# Mutating a minibinder against bacterial arsenate reductase

The binder covers a mixed surface on bacterial arsenate reductase, where helices bearing alanine, leucine and isoleucine lie beside a patch rich in arginine and lysine. The minibinder has 67 residues, with two helices joined by an acidic loop.

Target sequence: MAVNQEEGQRMVSDITSLRPKGRQPRGVVTLYHNPDCSTSRRALALIEASGEVPVVIEYLKTPPSSSRLKSLAREMGIPVRGLLRKKETVYAEHDLDDPKWSDDDLLGFVVQYPRLLERPIVETPNGARICRPAELVLDLLTYMNP

Starting binder: GPPPPEEERNQLRAFLEVLQEILEDFRRGPGDDDGDDDDDYNEEERQEEIKIAERLLERLEAMLNSQ

In silico complex, binder last:
């Protein structure tokens, strides 16, 4: 996925591609959400400001499967370890930085300890991203251009 | 059909309002009126988020003012 970050106002004006609230994207916007996380709440607010009604998955209550998580990492173009919150106590307790842990091992830890999942994750027809900071969600909404 | 220009401008203002709130939260710093301890931002991360929000607000304000 190519991200053009130097467009300033000279490029096709990424923000001018914003569609009004009444226009529908061609697919579903999904937010993997923790309501106790301010970054996750900010991402939700931005999605709603775009006029979208997202499918909200509270992953601490309804954990994604390991195969779904693997697919998300591939879609984002990041290693599986990139899905994990390094600040969680469980991360250090199990030494998850150690390269001995395979991708399947790491996914197993996330399924067992859903708090390990970095959030928020947003998936739209334009791609998937961990939106930290929350403003990164704007790259995924059709209103903000490719 | 496409919505009227006024509705498009209202949507841009909604984005601007959310981004302004985000920027104000980060400028106040962690631990002020923070409802979420899970967002452990160090100072470098906080400054980067301020810069991102400022750049996006500048773009949105230019869009609103150019029309």

All structures here are computed rather than measured, and every effect on binding reflects how a structure prediction model rates the interface. Each candidate is made from, and compared with, the best design so far, the incumbent.

## 1. Phe15→Gln/Asp39→Glu

Phe15→Gln/Asp39→Glu scores far below the starting design. Binder Phe15 rests against target Leu18, Ala49, Ser50 and Leu138, while binder Asp39 hydrogen-bonds to target Ser38 and Thr39 and pairs with Arg132. The candidate cannot be placed reliably. A polar amide may suit that greasy patch poorly, but the longer acid could also contribute.

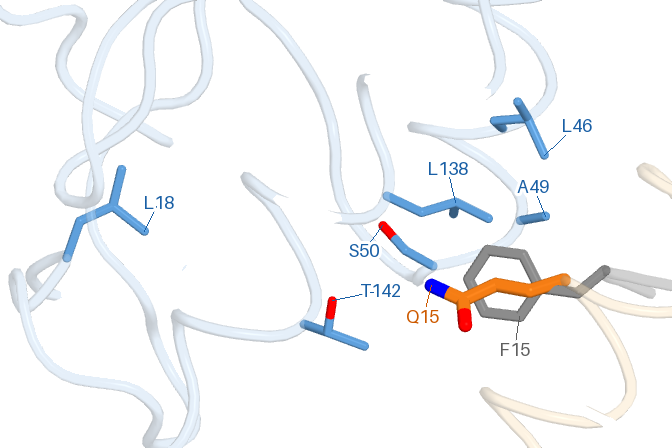
Phe15→Gln, with the old side chain gray, the new one orange, and target residues including Leu18, Ala49 and Leu138 blue. In every panel, a dashed line is a polar contact in that particular model; the text goes by what most predictions agree on, which may be fewer bonds.

## 2. Asp39→Gln/Ala53→Met

Asp39→Gln/Ala53→Met is predicted to diminish binding. The binder shifts, and its residue 39 trades target Ser38, Thr39 and Arg132 for a backbone hydrogen bond to Lys87. Binder Met53 leans on target Glu135, while binder Asp36 approaches the like-charged target Glu88. Losing the salt bridge is a plausible cost, though neither mutation is isolated.

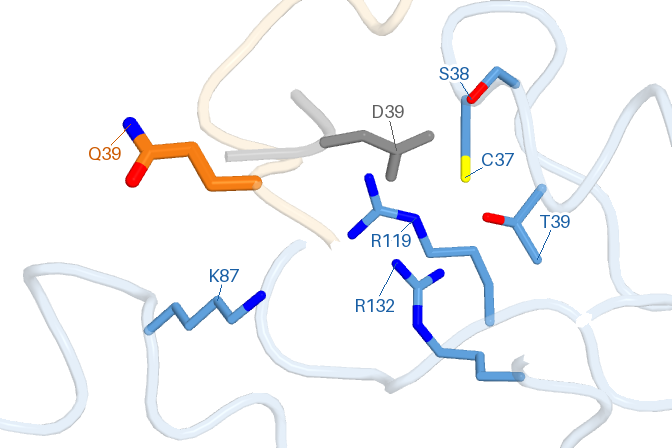
Asp39→Gln among target residues including Ser38, Thr39, Lys87 and Arg132.

## 3. Tyr41→Trp

Tyr41→Trp underperforms in silico. In the binder's loop, Tyr41 hydrogen-bonds to target Thr39, whereas tryptophan, lacking the hydroxyl, only grazes target Arg42. Binder Gln11 also loses its hydrogen bond to the target's Ser50 backbone, so the extra bulk seems poor compensation.

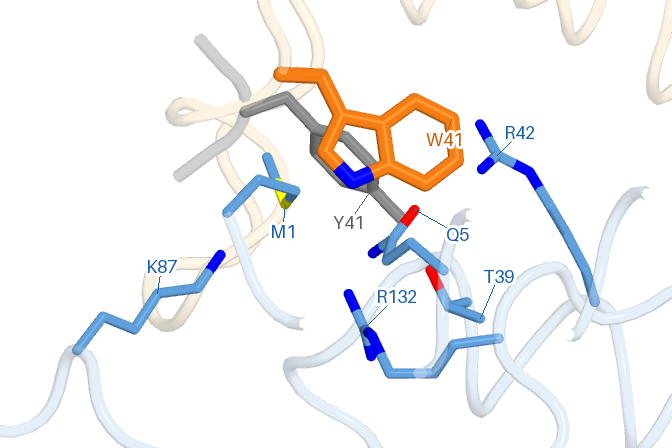
Tyr41→Trp with target residues including Thr39 and Arg42.

## 4. Leu56→Arg

Leu56→Arg is predicted to be severely damaging. Leu56, on the binder's second helix, lies against target Glu135. Arginine could in principle pair with that acid, yet no dependable pose emerges, suggesting that compact nonpolar packing matters more here.

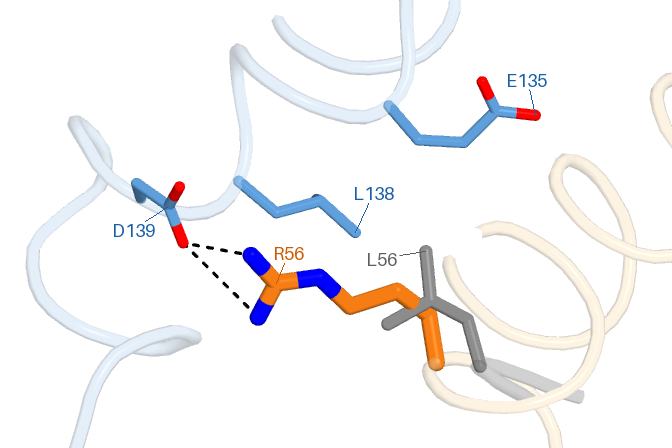
Leu56→Arg beside target Glu135, Leu138 and Asp139.

## 5. Ile22→Arg

With Ile22→Arg, the candidate is predicted to bind far more weakly. Ile22, on the binder's first helix, sits against target Arg42. The model finds no convincing placement for the mutant, perhaps because a positive charge now confronts another.

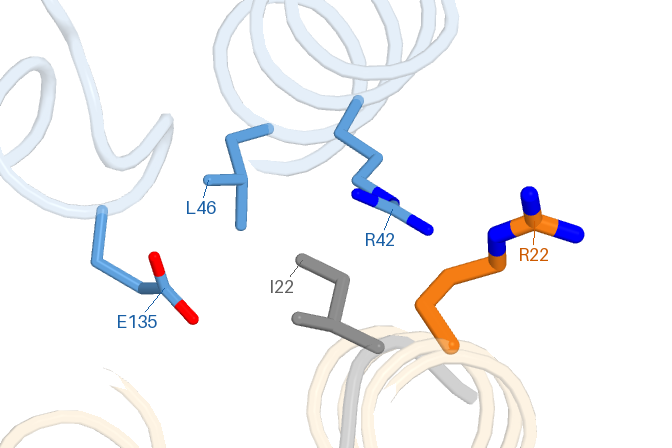
Ile22→Arg laid onto the earlier design's pose, with target Arg42, Leu46 and Glu135.

## 6. Ile52→Leu

Ile52→Leu scores above the starting design and becomes the incumbent. Both side chains contact target Glu135 from the binder's second helix, so the contacts do not explain the gain. Leucine's greater preference for helices may help.

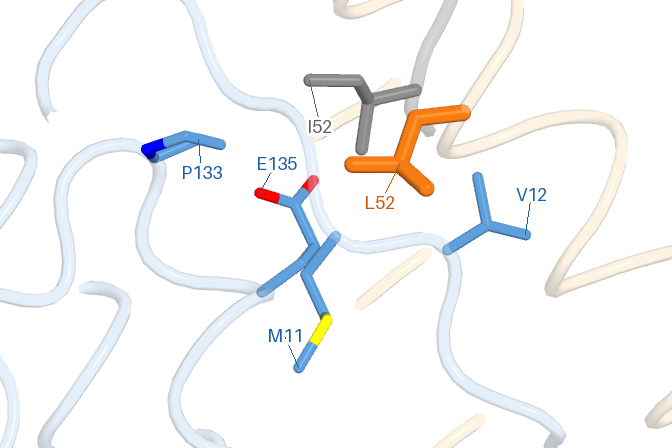
Ile52→Leu with target Met11, Val12, Pro133 and Glu135.

## 7. Asp38→Tyr/Glu45→Ser

Asp38→Tyr/Glu45→Ser underperforms badly in silico. In the incumbent, binder Asp38 forms salt bridges with target Arg85 and Arg132. Tyrosine finds no lasting partner, and the pose moves. Binder position 45 has no stable contact before or after, which points tentatively to the charge lost at 38.

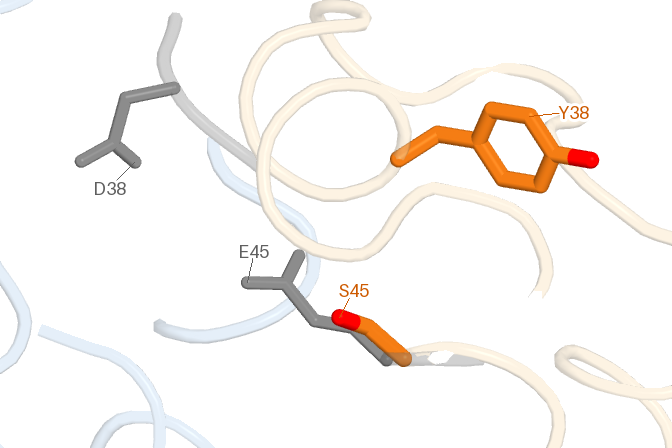
Asp38→Tyr/Glu45→Ser, with the old binder laid onto the new pose.

## 8. Gln20→Arg

Gln20→Arg is predicted to diminish binding sharply. Neither side chain consistently reaches the target, and binder Pro3 merely gains a contact with target Gly22. The contacts leave this large drop unexplained.

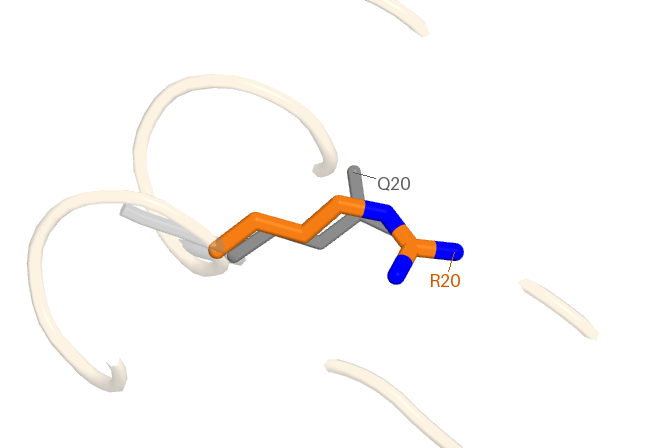
Close-up of Gln20→Arg on the binder.

## 9. Asp25→Leu

Asp25→Leu scores far below the incumbent. Binder Asp25 makes a salt bridge with target Arg42, which leucine cannot do, and the candidate has no trustworthy pose. That arginine probably needs a countercharge as well as nonpolar neighbours.

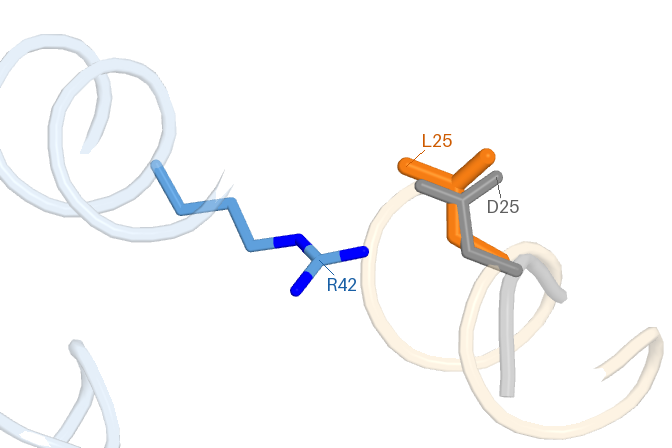
Asp25→Leu laid onto the earlier design's pose, beside target Arg42.

## 10. Leu60→Ala

The Leu60→Ala candidate is predicted to bind much more weakly. Binder Leu60 meets target Ile15, and with alanine the binder's placement becomes uncertain. The shorter side chain may give up that hydrophobic contact or loosen the binder's own fold.

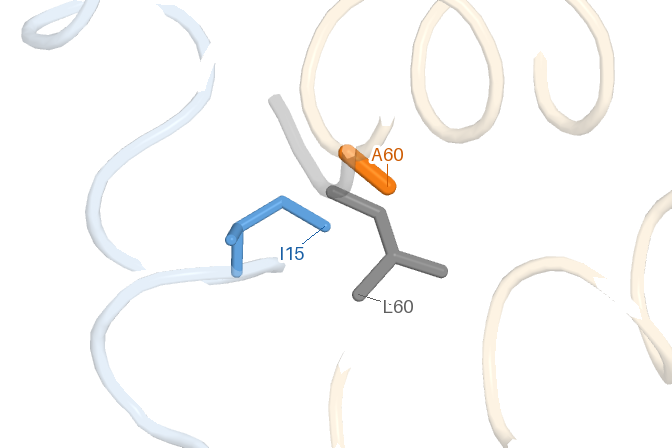
Leu60→Ala next to target Ile15.

## 11. Phe15→Met/Ala53→Asn

Phe15→Met/Ala53→Asn is predicted to boost binding, and both mutations join Leu52 in the incumbent. Binder Met15 keeps contact with target Ala49, Ser50 and Leu138 but lets go of Leu46. Binder Asn53 hydrogen-bonds to target Glu135, which alanine only brushes. Elsewhere, binder Ile22 and Asp37 lose target Glu135 and Arg119, respectively. The new hydrogen bond is an appealing explanation, but the credit cannot be divided.

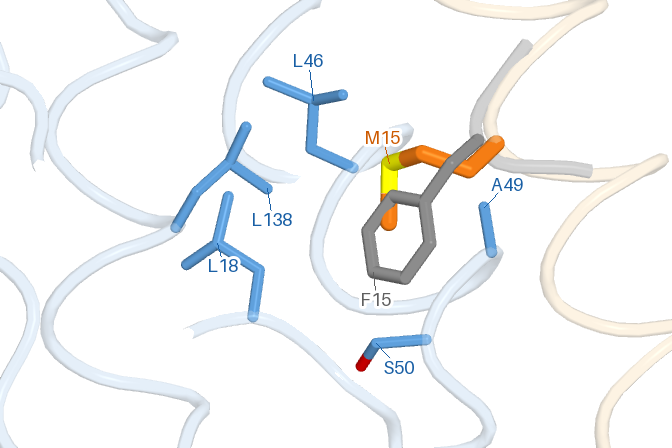
Phe15→Met with target Leu18, Leu46, Ala49, Ser50 and Leu138.

## 12. Met15→Phe/Asp38→Pro

Met15→Phe/Asp38→Pro is predicted to be highly damaging. The restored phenylalanine touches the same target residues as methionine. Binder Asp38, by now paired with target Arg119, gives way to a proline that scarcely reaches target Lys87, and the pose shifts. Lost charge and a stiffer loop are likely culprits, though the reversion may contribute.

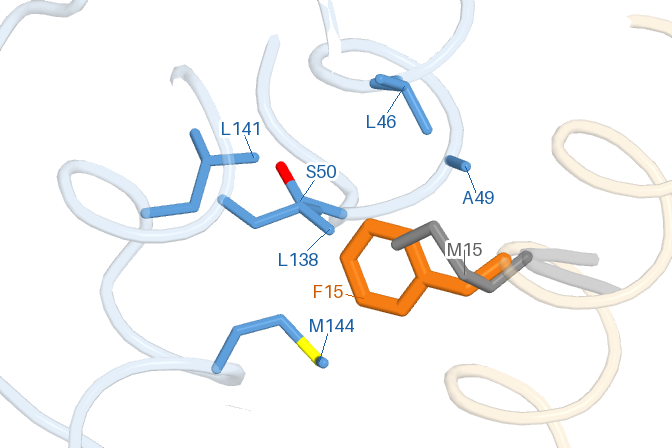
Met15→Phe among target residues including Ala49, Ser50 and Leu138.

## 13. Glu49→His

Glu49→His outperforms the incumbent in silico and is carried forward. Binder Glu49 pairs with target Arg10 but also sits near the negative target Glu135, while histidine just skims target Pro133. Relief of repulsion may outweigh the lost salt bridge. The loop adjusts too: binder Asp37 gains a backbone hydrogen bond with target Asp36 and a salt bridge with target Arg115, while binder Asp39 releases target Thr39.

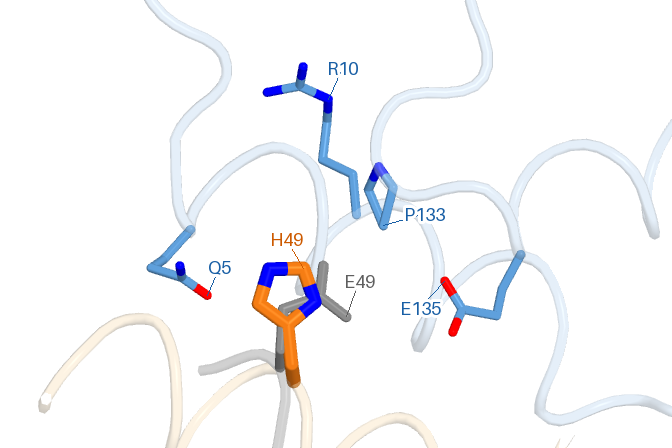
Glu49→His with target Gln5, Arg10, Pro133 and Glu135.

## 14. Ala14→Arg/Ile22→Arg

Ala14→Arg/Ile22→Arg scores far below the new incumbent. Binder Ala14 fits against target Ala49, which arginine hardly contacts. Binder Arg22 pairs with target Glu135 but crowds the positive target Arg42. The pose shifts and binder Asp25 loses its salt bridge to Arg42. Either mutation could be responsible.

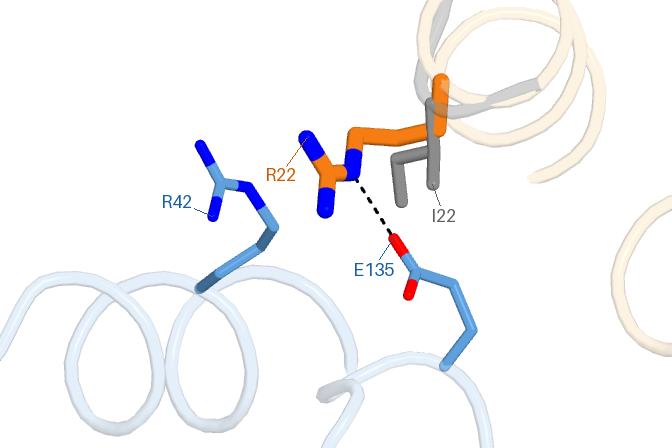
Ile22→Arg with target Arg42 and Glu135, the old binder laid onto the new pose.

## 15. Ile22→Arg/Asp36→Glu

Ile22→Arg/Asp36→Glu is predicted to diminish binding greatly. Binder Arg22 again lies against target Arg42 and Glu135 in an altered pose. Binder Asp36 hydrogen-bonds to the side chain and backbone of target Ser38, whereas the longer glutamate holds nothing steadily. Both changes may carry a cost.

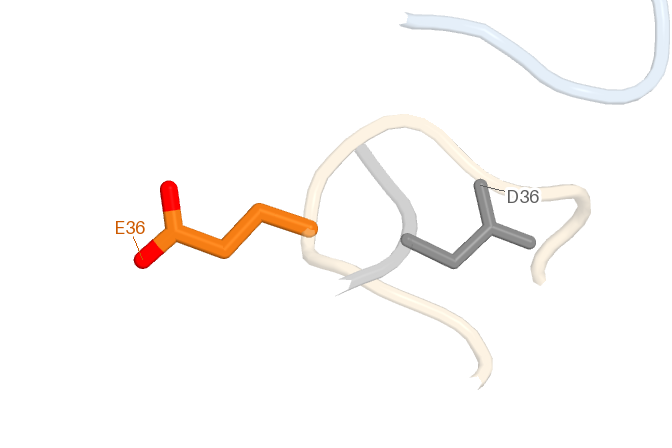
Asp36→Glu, with the old binder laid onto the new pose.

## 16. Ile22→Arg

Alone on this incumbent, Ile22→Arg underperforms heavily in silico. The salt bridge to target Glu135 forms, but the pose moves and binder Phe26 comes away from target Arg42. This mutation is therefore enough for a large drop, probably because it puts like charge against Arg42 where isoleucine offers nonpolar packing.

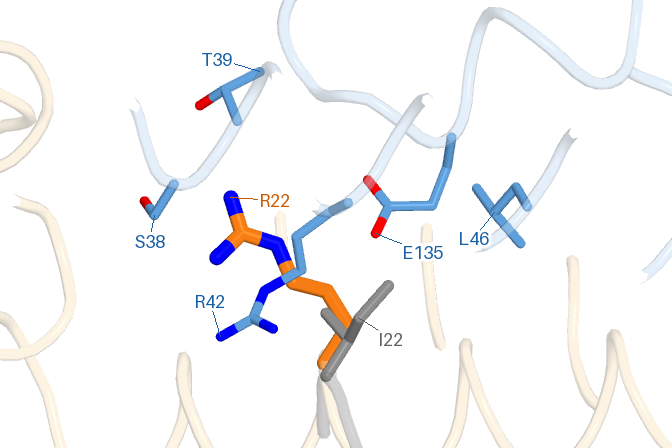
Ile22→Arg with target Ser38, Thr39, Arg42, Leu46 and Glu135.

## 17. Ile22→Phe/Asn53→Gly

The Ile22→Phe/Asn53→Gly candidate is predicted to bind far more weakly. Binder Phe22 keeps target Arg42 and adds Leu46 and Glu135, but binder Gly53 loses the hydrogen bond to Glu135, and the loop's hydrogen bonds rearrange. The ring may be too bulky, or glycine may cost both a contact and helix stability.

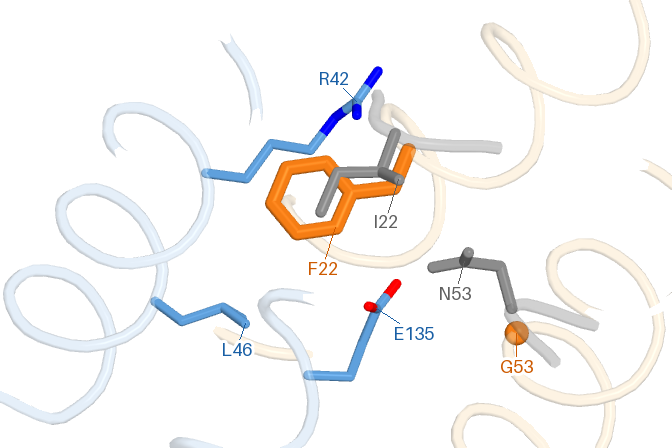
Ile22→Phe/Asn53→Gly with target Arg42, Leu46 and Glu135.

## The final design and what the target wants

Candidate 13 is the best overall. It carries Phe15→Met/Glu49→His/Ile52→Leu/Ala53→Asn, scores far above the start, and has a confidently predicted interface.

Final binder: GPPPPEEERNQLRAMLEVLQEILEDFRRGPGDDDGDDDDDYNEEERQEHIKLNERLLERLEAMLNSQ

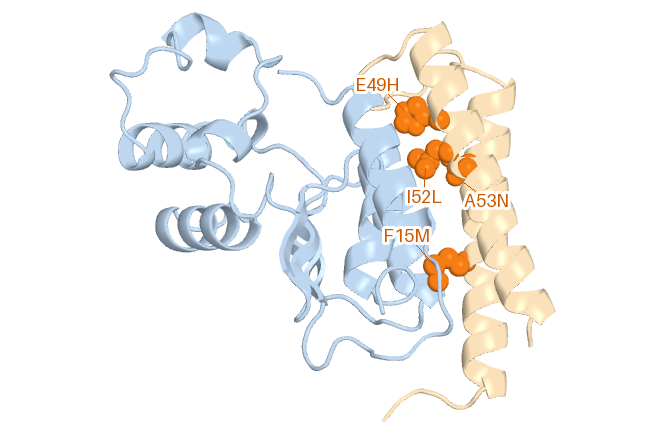
The final complex, with the target pale blue, the binder pale orange, and side chains that differ from the start as orange spheres.

On the binder's first helix, the predictions favor a nonpolar face, with Ala14, Met15, Val18 and Leu19 covering target Ala45, Leu46, Ala49 and Ser50. Target Arg42 appears to want packing from binder Ile22 and Phe26 together with a negative charge from Asp25.

In the loop, they favor short acidic side chains. In the final model, binder Asp36 through Asp39 hydrogen-bond to target Asn34, Ser38 and Thr39 and pair with Arg85, Lys87, Arg115, Arg119 and Arg132. Partners vary between models, but every candidate replacing one of these aspartates scores lower, although always alongside another mutation.

On the second helix, they favor leucines at 52 and 56 against target Val12, Ile15, Pro133 and Glu135. Histidine is preferred to glutamate at binder position 49, and a hydrogen-bond donor at 53 may help. Binder Leu60 and Gln20 are worth keeping, though neither is among the final contacts.

The predictions argue against tryptophan at binder position 41, leucine at 25, alanine at 60, and arginine at 20, 22 or 56. Around target Glu135, they favor nonpolar packing and neutral polar partners over an added positive charge.